User: Here are a bacterial adenylyl-sulfate kinase and a 65-residue minibinder.

Target: MIIWLIGLSGAGKSTVGRIVAERLRQNCRNLVYLDGDDLREVWGDSPGHTIEGRALNAQRISHLCHLLDSQGIHAVTAILSIFPEWQAWNRAYFSRYFEIYFDVPLETVEARDPKGIYAAARAGREKNVVGIDIPFTPPLNADLILQPPEVLEPVDAIANRILDALPSLEMAE

Starting design: QDKRERLKQLLEVFRQILERYGDSDDEENPEARQELRDMIARLERLIVRKERKRRRRRRRSRRRR

The predicted pose of the binder on its target:
């Protein structure tokens, strides 16, 4: 199963995704956690953050997840996804796909700004920031939508909500 | 969880997948296979670099005692 956490930078998807992956690995060793920062280090050659570069990165990630899925390996991904065509591709080609949307308001992620990316974008020091100069379109077919106040709870509580909503990893029937 | 530990887990999984490719005629993702080899090599170098940094920090901590 491929479990995909979608949300703006600063939405908490990576912190929650790591907790979810860690808890699932307690009973399922063939599971990996993937996020954009870790994958950028692994690939080393980032296609950049323009729309075009993000589209190439989306393809790379979806193809990697398809390889993992074809080998019976589960993944938890914490990836900002802005491409409906790749969301639809994932749902068509993965054996099981569970999409979770972190519906955190832009105002809230800007106030958090854990990487300083929104402040840099507002000051003109950063370009191609989703939610500022690249539009974010919410996923229309998410299997779980986390909205305020639930999406603003402590990260362990959010992780518990996700774990309770997930299908069993062992259920093939 | 420690980033070094996550990267080691990912490396282990990628090595297992690559080993399986050697045992089967899976032609579904030839570009992904090559990318997997490149990612494995990069992970190996990255983990070695992080192990060297960890050893240097432990040596500096012992010297302060």
């Amino acid at each position: 199963m491929i479990i995909w956490l979608i949300g703006l930078s600063g939405a908490g998807k990576s912190t929650v995704g790591r907790i979810v992956a860690e808890r699932l690995r307690q009973n399922c060793r063939n599971l990996v956690y993937l996020d954009g920062d870790d994958l950028r280090e692994v690939w080393g050659d980032s296609p950049g953050h323009t729309i075009e570069g993000r589209a190439l990165n989306a393809q790379r990630i979806s193809h990697l997840c398809h390889l993992l899925d074809s080998q019976g390996i589960h993944a938890v991904t914490a990836i900002l996804s802005i491409f409906p065509e790749w969301q639809a591709w994932n749902r068509a080609y993965f054996s099981r796909y569970f999409e979770i949307y972190f519906d955190v308001p832009l105002e809230t992620v800007e106030a958090r700004d854990p990487k300083g990316i929104y402040a840099a974008a507002r000051a003109g020091r950063e370009k191609n920031v989703v939610g500022i100069d690249i539009p974010f379109t919410p996923p229309l077919n998410a299997d779980l939508i986390l909205q305020p106040p639930e999406v603003l709870e402590p990260v362990d509580a959010i992780a518990n909500r996700i774990l309770d909503a997930l299908p069993s990893l062992e259920m093939a029937e | 969880q420690d980033k070094r530990e996550r990267l080691k887990q990912l490396l282990e999984v990628f090595r297992q997948i690559l080993e399986r490719y050697g045992d089967s005629d899976d032609e579904e993702n030839p570009e992904a296979r090559q990318e997997l080899r490149d990612m494995i090599a990069r992970l190996e170098r990255l983990i070695v670099r992080k192990e060297r940094k960890r050893r240097r920090r432990r040596r500096r901590s012992r010297r302060r005692r």

How does the design sit?

Reply: Two helices lie against the kinase. On the first, binder Leu10, Val13, Phe14 and Ile17 cover a greasy patch including target Val32, Leu34, Leu64, Leu67 and Ile73, while binder Lys3 and Arg6 form salt bridges with target Asp38. The second rests on target Glu41, Val42 and Trp43. All structures and binding outcomes here are model predictions, with nothing measured experimentally.

User: What does Q9R/L36A do?

Reply: It ranks higher and becomes the reference. Binder Gln9 hydrogen-bonds to target Arg25; Arg9 instead forms a salt bridge with target Glu22, though it still lies against the like-charged Arg25. Binder Tyr21 also gains a hydrogen bond to target Gln71. Position 36 has no lasting contact either way, so the bridge is a plausible but unproven cause.

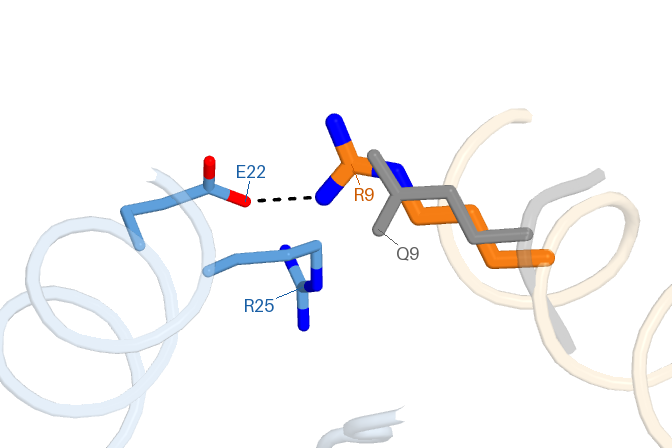
Q9R beside target Glu22 and Arg25, with the old side chain gray, the new one orange and target residues blue. These views use one predicted model apiece and draw its polar contacts as dashes; only those that persist from model to model count as bonds in the text.

User: And I17E/R20H?

Reply: The candidate ranks far lower, with no reliable pose. In the reference, binder Ile17 lies against target Gln71 and Ile73, and binder Arg20 hydrogen-bonds to the Gln71 backbone. Glutamate would put charge on a greasy surface, and histidine may be too short for that bond.

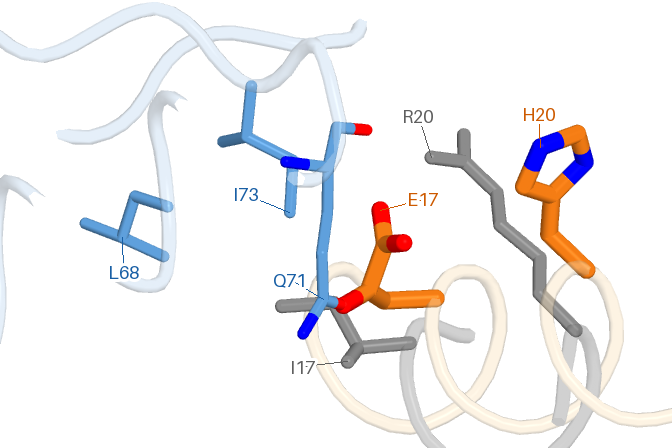
I17E/R20H near target Leu68, Gln71 and Ile73.

User: How about Q1M/Y21H?

Reply: The ranking is about level, so the reference stays. Binder Met1 only grazes target Arg18 and Glu22, where Gln1 packs. Binder His21 loses tyrosine's packing on target Gln71 but keeps the hydrogen bond, which may be the more useful part.

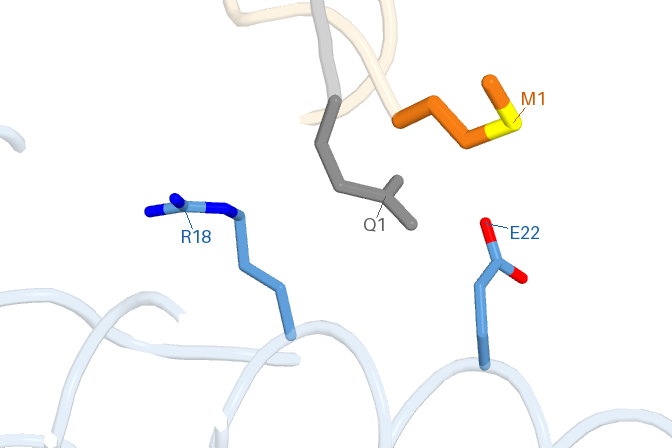
Q1M near target Arg18 and Glu22.

User: What comes of G22L/E35L?

Reply: It outperforms the reference in silico and replaces it. Binder Glu35 touches target Leu67, whereas Leu35 nestles against both Leu64 and Leu67, a more natural match for that nonpolar surface. Binder position 22 stays off the target, but leucine favors a helix more than glycine does, so either change could contribute.

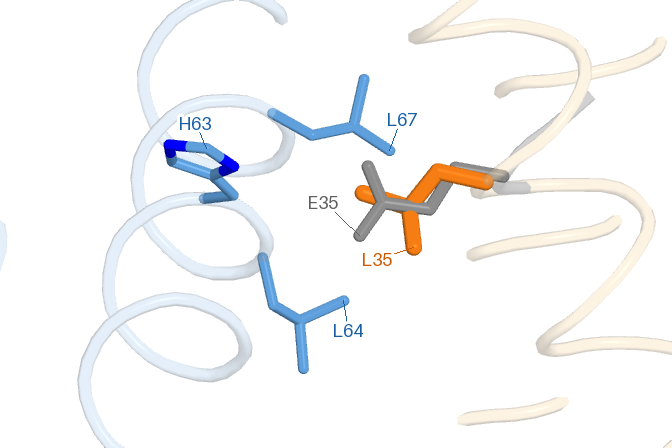
E35L with target His63, Leu64 and Leu67.

User: What about R6Y/F14Y?

Reply: The predicted effect is strongly negative, and the model cannot place the binder confidently. Tyrosine cannot reproduce binder Arg6's salt bridge with target Asp38. Binder Phe14 sits among target Leu64, Leu67 and Leu68, where an added hydroxyl would probably lack a partner.

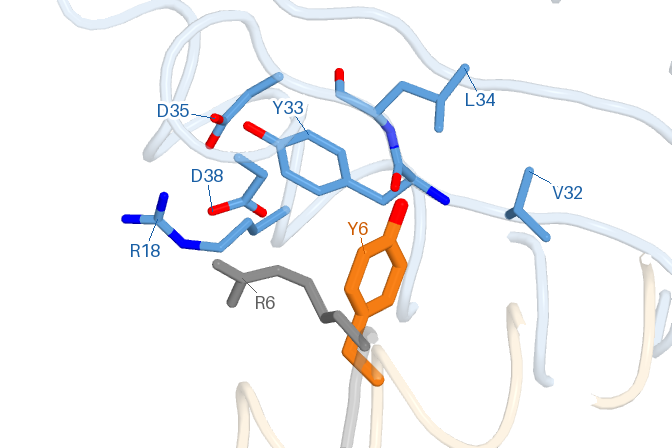
R6Y, laid onto the earlier design's pose, with target Arg18, Val32, Tyr33, Leu34, Asp35 and Asp38.

User: And Q1M/L7F?

Reply: It ranks about the same and is not kept. Binder Leu7 just brushes target Val42, while the larger Phe7 covers Asp38, Glu41 and Val42. Binder position 1 makes no stable contact. The extra coverage brings no evident gain, perhaps because much of it is acidic surface.

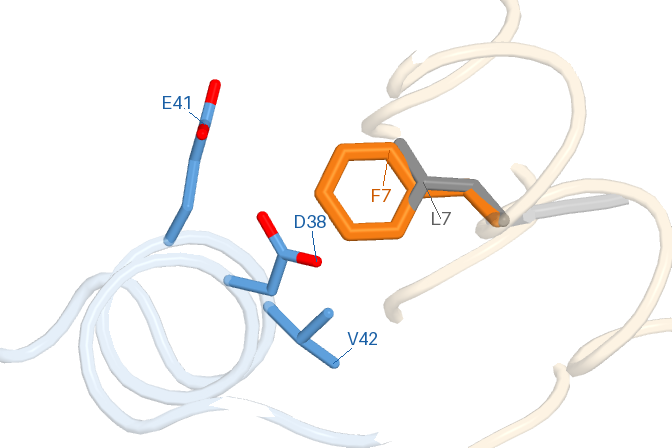
L7F against target Asp38, Glu41 and Val42.

User: How does K3H/F14I fare?

Reply: It is expected to be a much weaker binder, and no dependable pose emerges. Binder Lys3 pairs with target Asp38 and Glu41, which a shorter, mostly neutral histidine would do poorly. Isoleucine at binder position 14 stays hydrophobic but may not fill the ring's space among the target leucines.

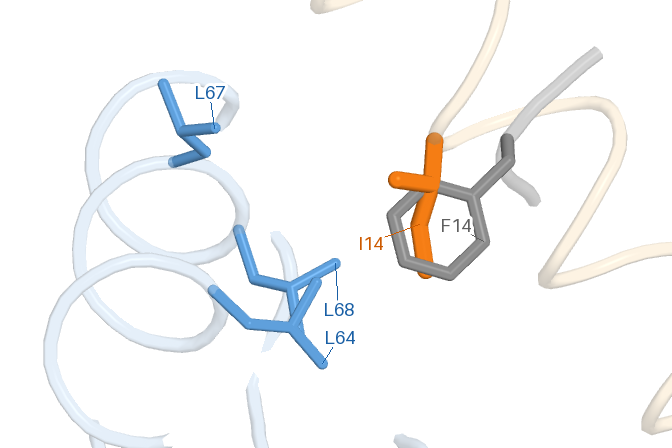
F14I beside target Leu64, Leu67 and Leu68.

User: What happens with I17E/A32S?

Reply: This ranks far lower, without a trustworthy pose. Binder Ile17 packs against target Leu67, Gln71 and Ile73 in the reference, while binder Ala32 hardly reaches Leu67. Both candidates carrying Glu17 fare badly, which suggests the patch rejects that charge, although neither tests it alone.

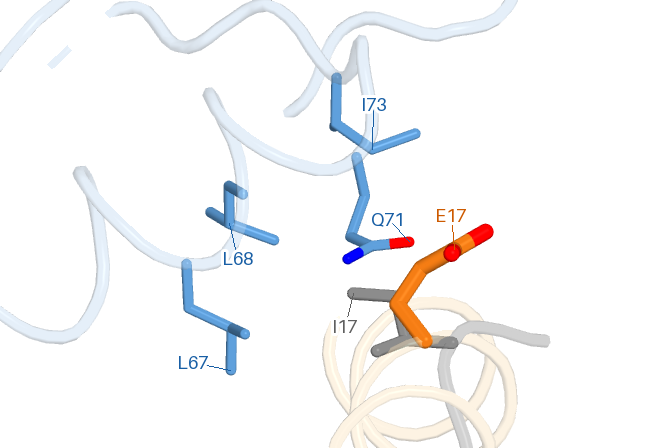
I17E with target Leu67, Leu68, Gln71 and Ile73.

User: And F14V/K50V?

Reply: It underperforms severely in silico, leaving the pose uncertain. Valine is much smaller than binder Phe14, and at binder position 50 it cannot keep lysine's salt bridge with target Glu41. Tyrosine, isoleucine and valine at position 14 all accompany large drops, always with another change, so I infer that the target's leucines prefer a large, wholly nonpolar ring.

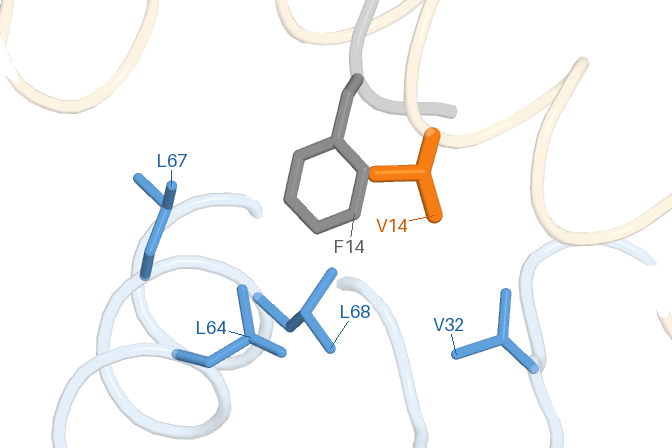
F14V, laid onto the earlier design's pose, with target Val32, Leu64, Leu67 and Leu68.

User: What does L10V/L46G give?

Reply: A far lower rank, with no convincing placement. Binder Leu10 reaches target Val32 and Leu34, and binder Leu46 rests on target Glu41 and Val42. Both changes remove nonpolar bulk and are less favorable in a helix, so packing or fold could suffer.

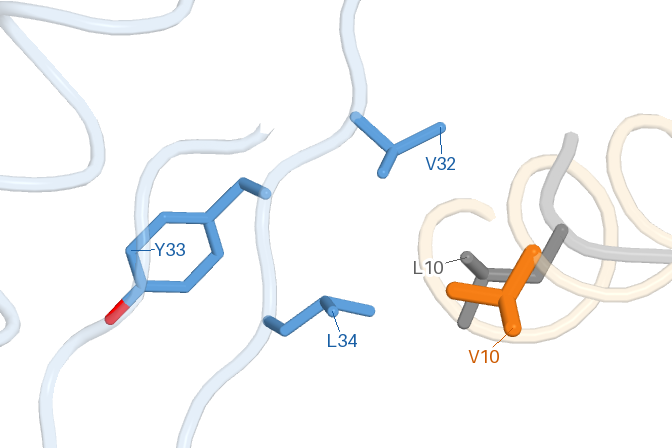
L10V near target Val32, Tyr33 and Leu34.

User: How about V13I/L46A?

Reply: The predicted effect is negative. Binder Ile13 touches target Val32 and Ile73 just as valine does, while binder Ala46 keeps target Glu41 but loses Val42. Binder Arg49 gains a hydrogen bond to the Glu41 backbone, but binder Lys3 loses its bridge to target Asp38, and binder Met39 leaves target Trp43. Crowding at position 13 or lost bulk at 46 could be responsible.

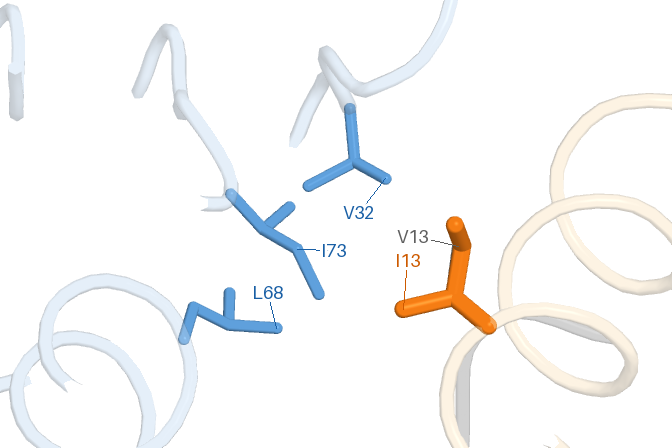
V13I with target Val32, Leu68 and Ile73.

User: And R6F/R42K?

Reply: It ranks much lower. Binder Arg6 lies along target Arg18 and Tyr33 and pairs with Asp38; Phe6 merely rests on Asp38, offering no countercharge. Binder Lys42 only skims target Val42 and Trp43, losing arginine's packing and its hydrogen bond to the Trp43 backbone. This pair cannot show which loss matters more.

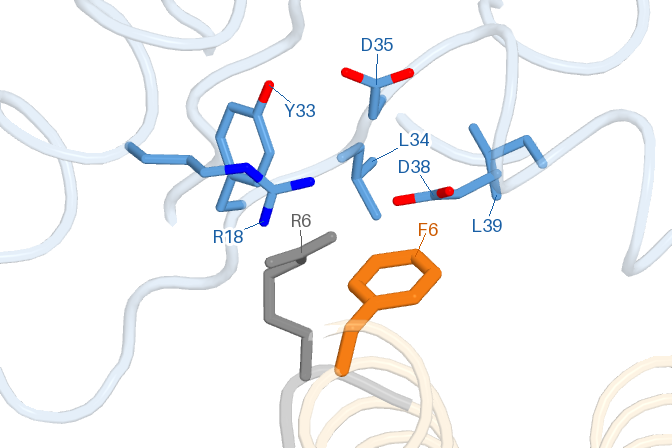
R6F among target Arg18, Tyr33, Leu34, Asp35, Asp38 and Leu39.

User: What about R6T/R9F?

Reply: The candidate is predicted to bind far more weakly. Binder Thr6 loses the bridge to target Asp38 and scarcely reaches Tyr33. Binder Phe9 settles on target Val32, whereas Arg9 lies along Arg25. Binder Val13, Ile17 and Arg20 also lose contacts, suggesting that the first helix shifts.

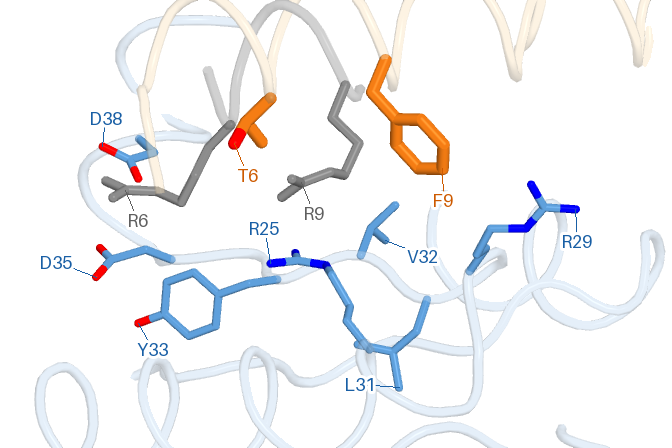
R9F and R6T with target Arg25, Arg29, Leu31, Val32, Tyr33, Asp35 and Asp38.

User: How does E28L/R42K do?

Reply: It ranks higher and is carried forward as the reference. Binder Leu28, in a loop, lightly touches target Gln71, where Glu28 has no steady contact. Binder Lys42 packs against target Val42 and Trp43 without arginine's backbone hydrogen bond. These contacts do not explain the gain, but Lys42 is tolerated here, which points to R6F as the likelier problem in R6F/R42K.

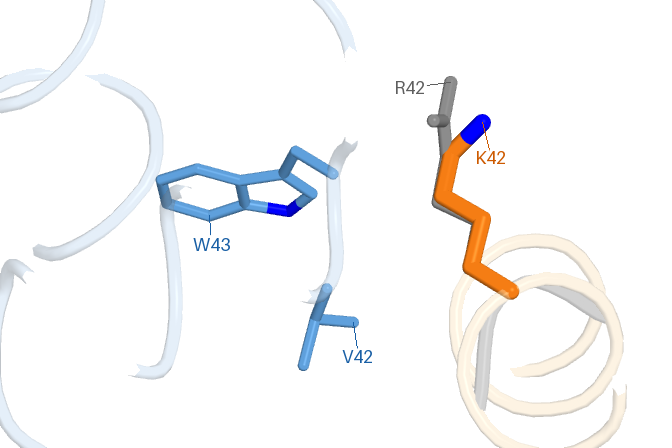
R42K against target Val42 and Trp43.

User: And K53R/R64P?

Reply: The predicted effect is roughly neutral, and the reference stands. Neither binder position engages the target before or after. A salt bridge between binder Arg9 and target Glu22, absent from the current reference, reappears without lifting the rank.

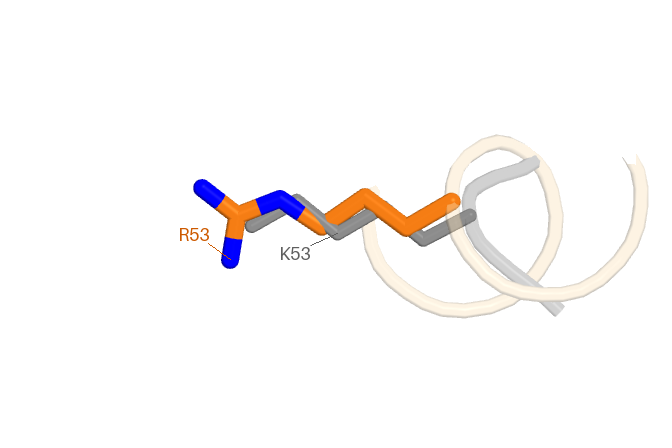
K53R, with no target residue close enough to be drawn.

User: What does Q1M/L7F do on this reference?

Reply: Again the ranking hardly moves. Binder Phe7 spreads over target Asp38, Glu41 and Val42, beyond leucine's reach, and binder Met1 now brushes target Glu22 and Arg25. Binder Arg6 loses its packing on target Arg18. More contact is not automatically better, and neither change is kept.

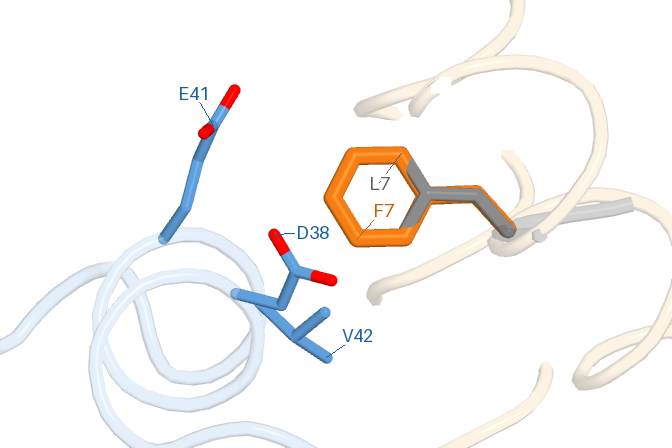
L7F beside target Asp38, Glu41 and Val42.

User: And R6M/L7F?

Reply: It underperforms in silico. Binder Met6 lies on target Tyr33 and Asp38 but cannot form arginine's salt bridge, and binder Phe7 covers target Asp38 and Val42. Since L7F is neutral alongside Q1M, R6M is the likely cause. Every replacement tried for Arg6 removes its charge and accompanies a drop.

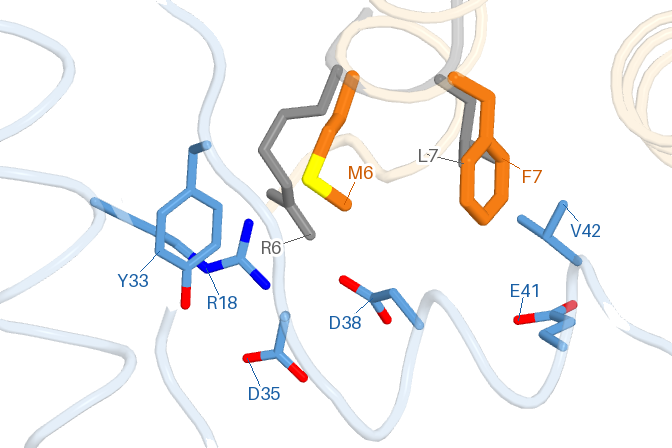
R6M/L7F with target Arg18, Tyr33, Asp35, Asp38, Glu41 and Val42.

User: How about L46A/K53R?

Reply: It ranks about level and is not adopted. Binder Ala46 largely withdraws from target Glu41 and Val42, but binder Arg53 gains a salt bridge to Glu41, and binder Arg49 hydrogen-bonds to that residue's backbone. These may compensate. Alternatively, Leu46 may be dispensable, making V13I the likelier cost in V13I/L46A.

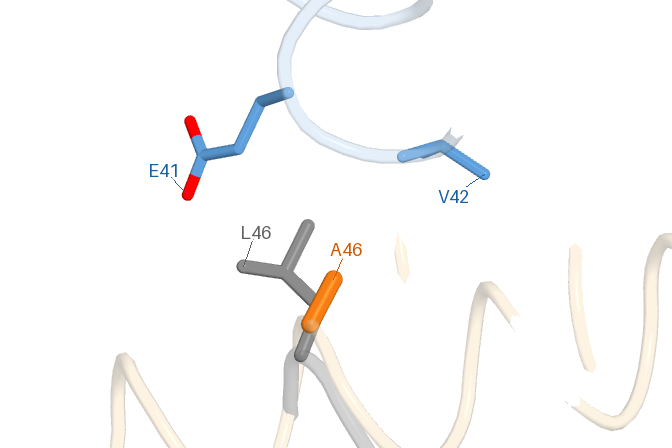
L46A near target Glu41 and Val42.

User: What about Y21L/L43V?

Reply: It is expected to be a weaker binder. Binder Leu21 cannot hydrogen-bond to target Gln71 and makes only glancing contact. Binder Val43 still meets target Val42, as leucine does, and binder Ile17 gains contact with target Leu67. Histidine at position 21 keeps the bond and its candidate holds rank, so the lost bond is a reasonable suspect, though valine could also weaken the second helix.

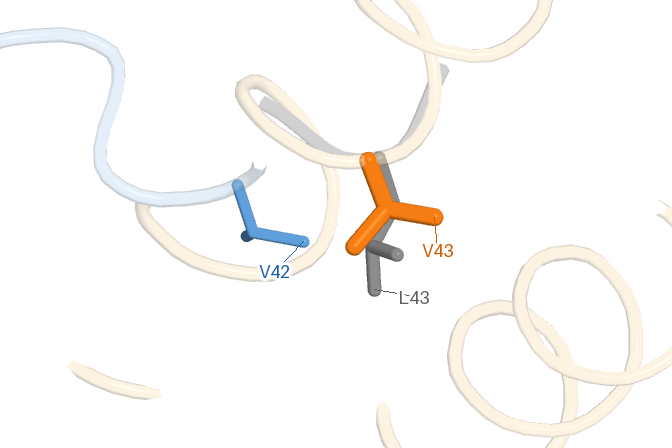
L43V against target Val42.

User: Which design comes out best overall?

Reply: The one combining Q9R/L36A, G22L/E35L and E28L/R42K. It ranks far above the start, with a confidently predicted interface.

Final design: QDKRERLKRLLEVFRQILERYLDSDDELNPEARQLARDMIAKLERLIVRKERKRRRRRRRSRRRR

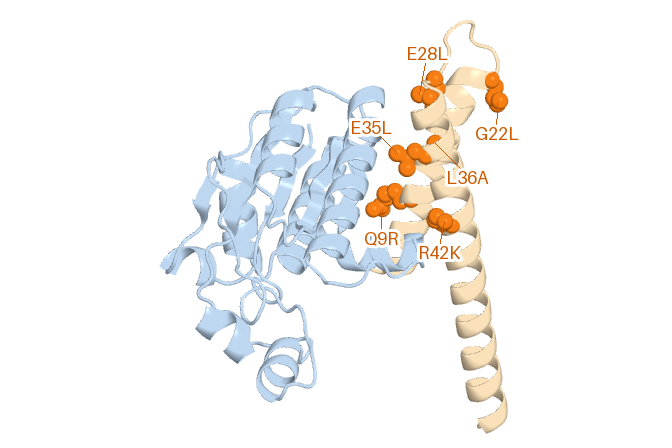
The final complex, with the target pale blue, the binder pale orange and side chains that differ from the start as orange spheres.

User: So what does this target want from a binder?

Reply: The predictions favor a hydrophobic center with charged and polar edges, though paired changes make individual roles inferences. In the center, binder Leu10 and Val13 cover target Val32, Leu34 and Ile73, Phe14 and Leu35 meet the target's leucine cluster around Leu64 and Leu67, and Ile17 lies on target Gln71 and Ile73. Binder Met39, Lys42 and Leu43 enclose target Val42.

At the edges, they favor long, positive side chains at binder positions 3, 6 and 50, facing target Asp38 and Glu41, with the best support for Arg6. Near target Gln71, they favor hydrogen bonders such as binder Arg20 and either tyrosine or histidine at 21.

They disfavor an uncharged residue at binder position 6, glutamate at 17, and a smaller or hydroxylated replacement for Phe14. Shrinking Leu10 or enlarging Val13 also looks risky, while extra bulk at position 7 brings no predicted benefit.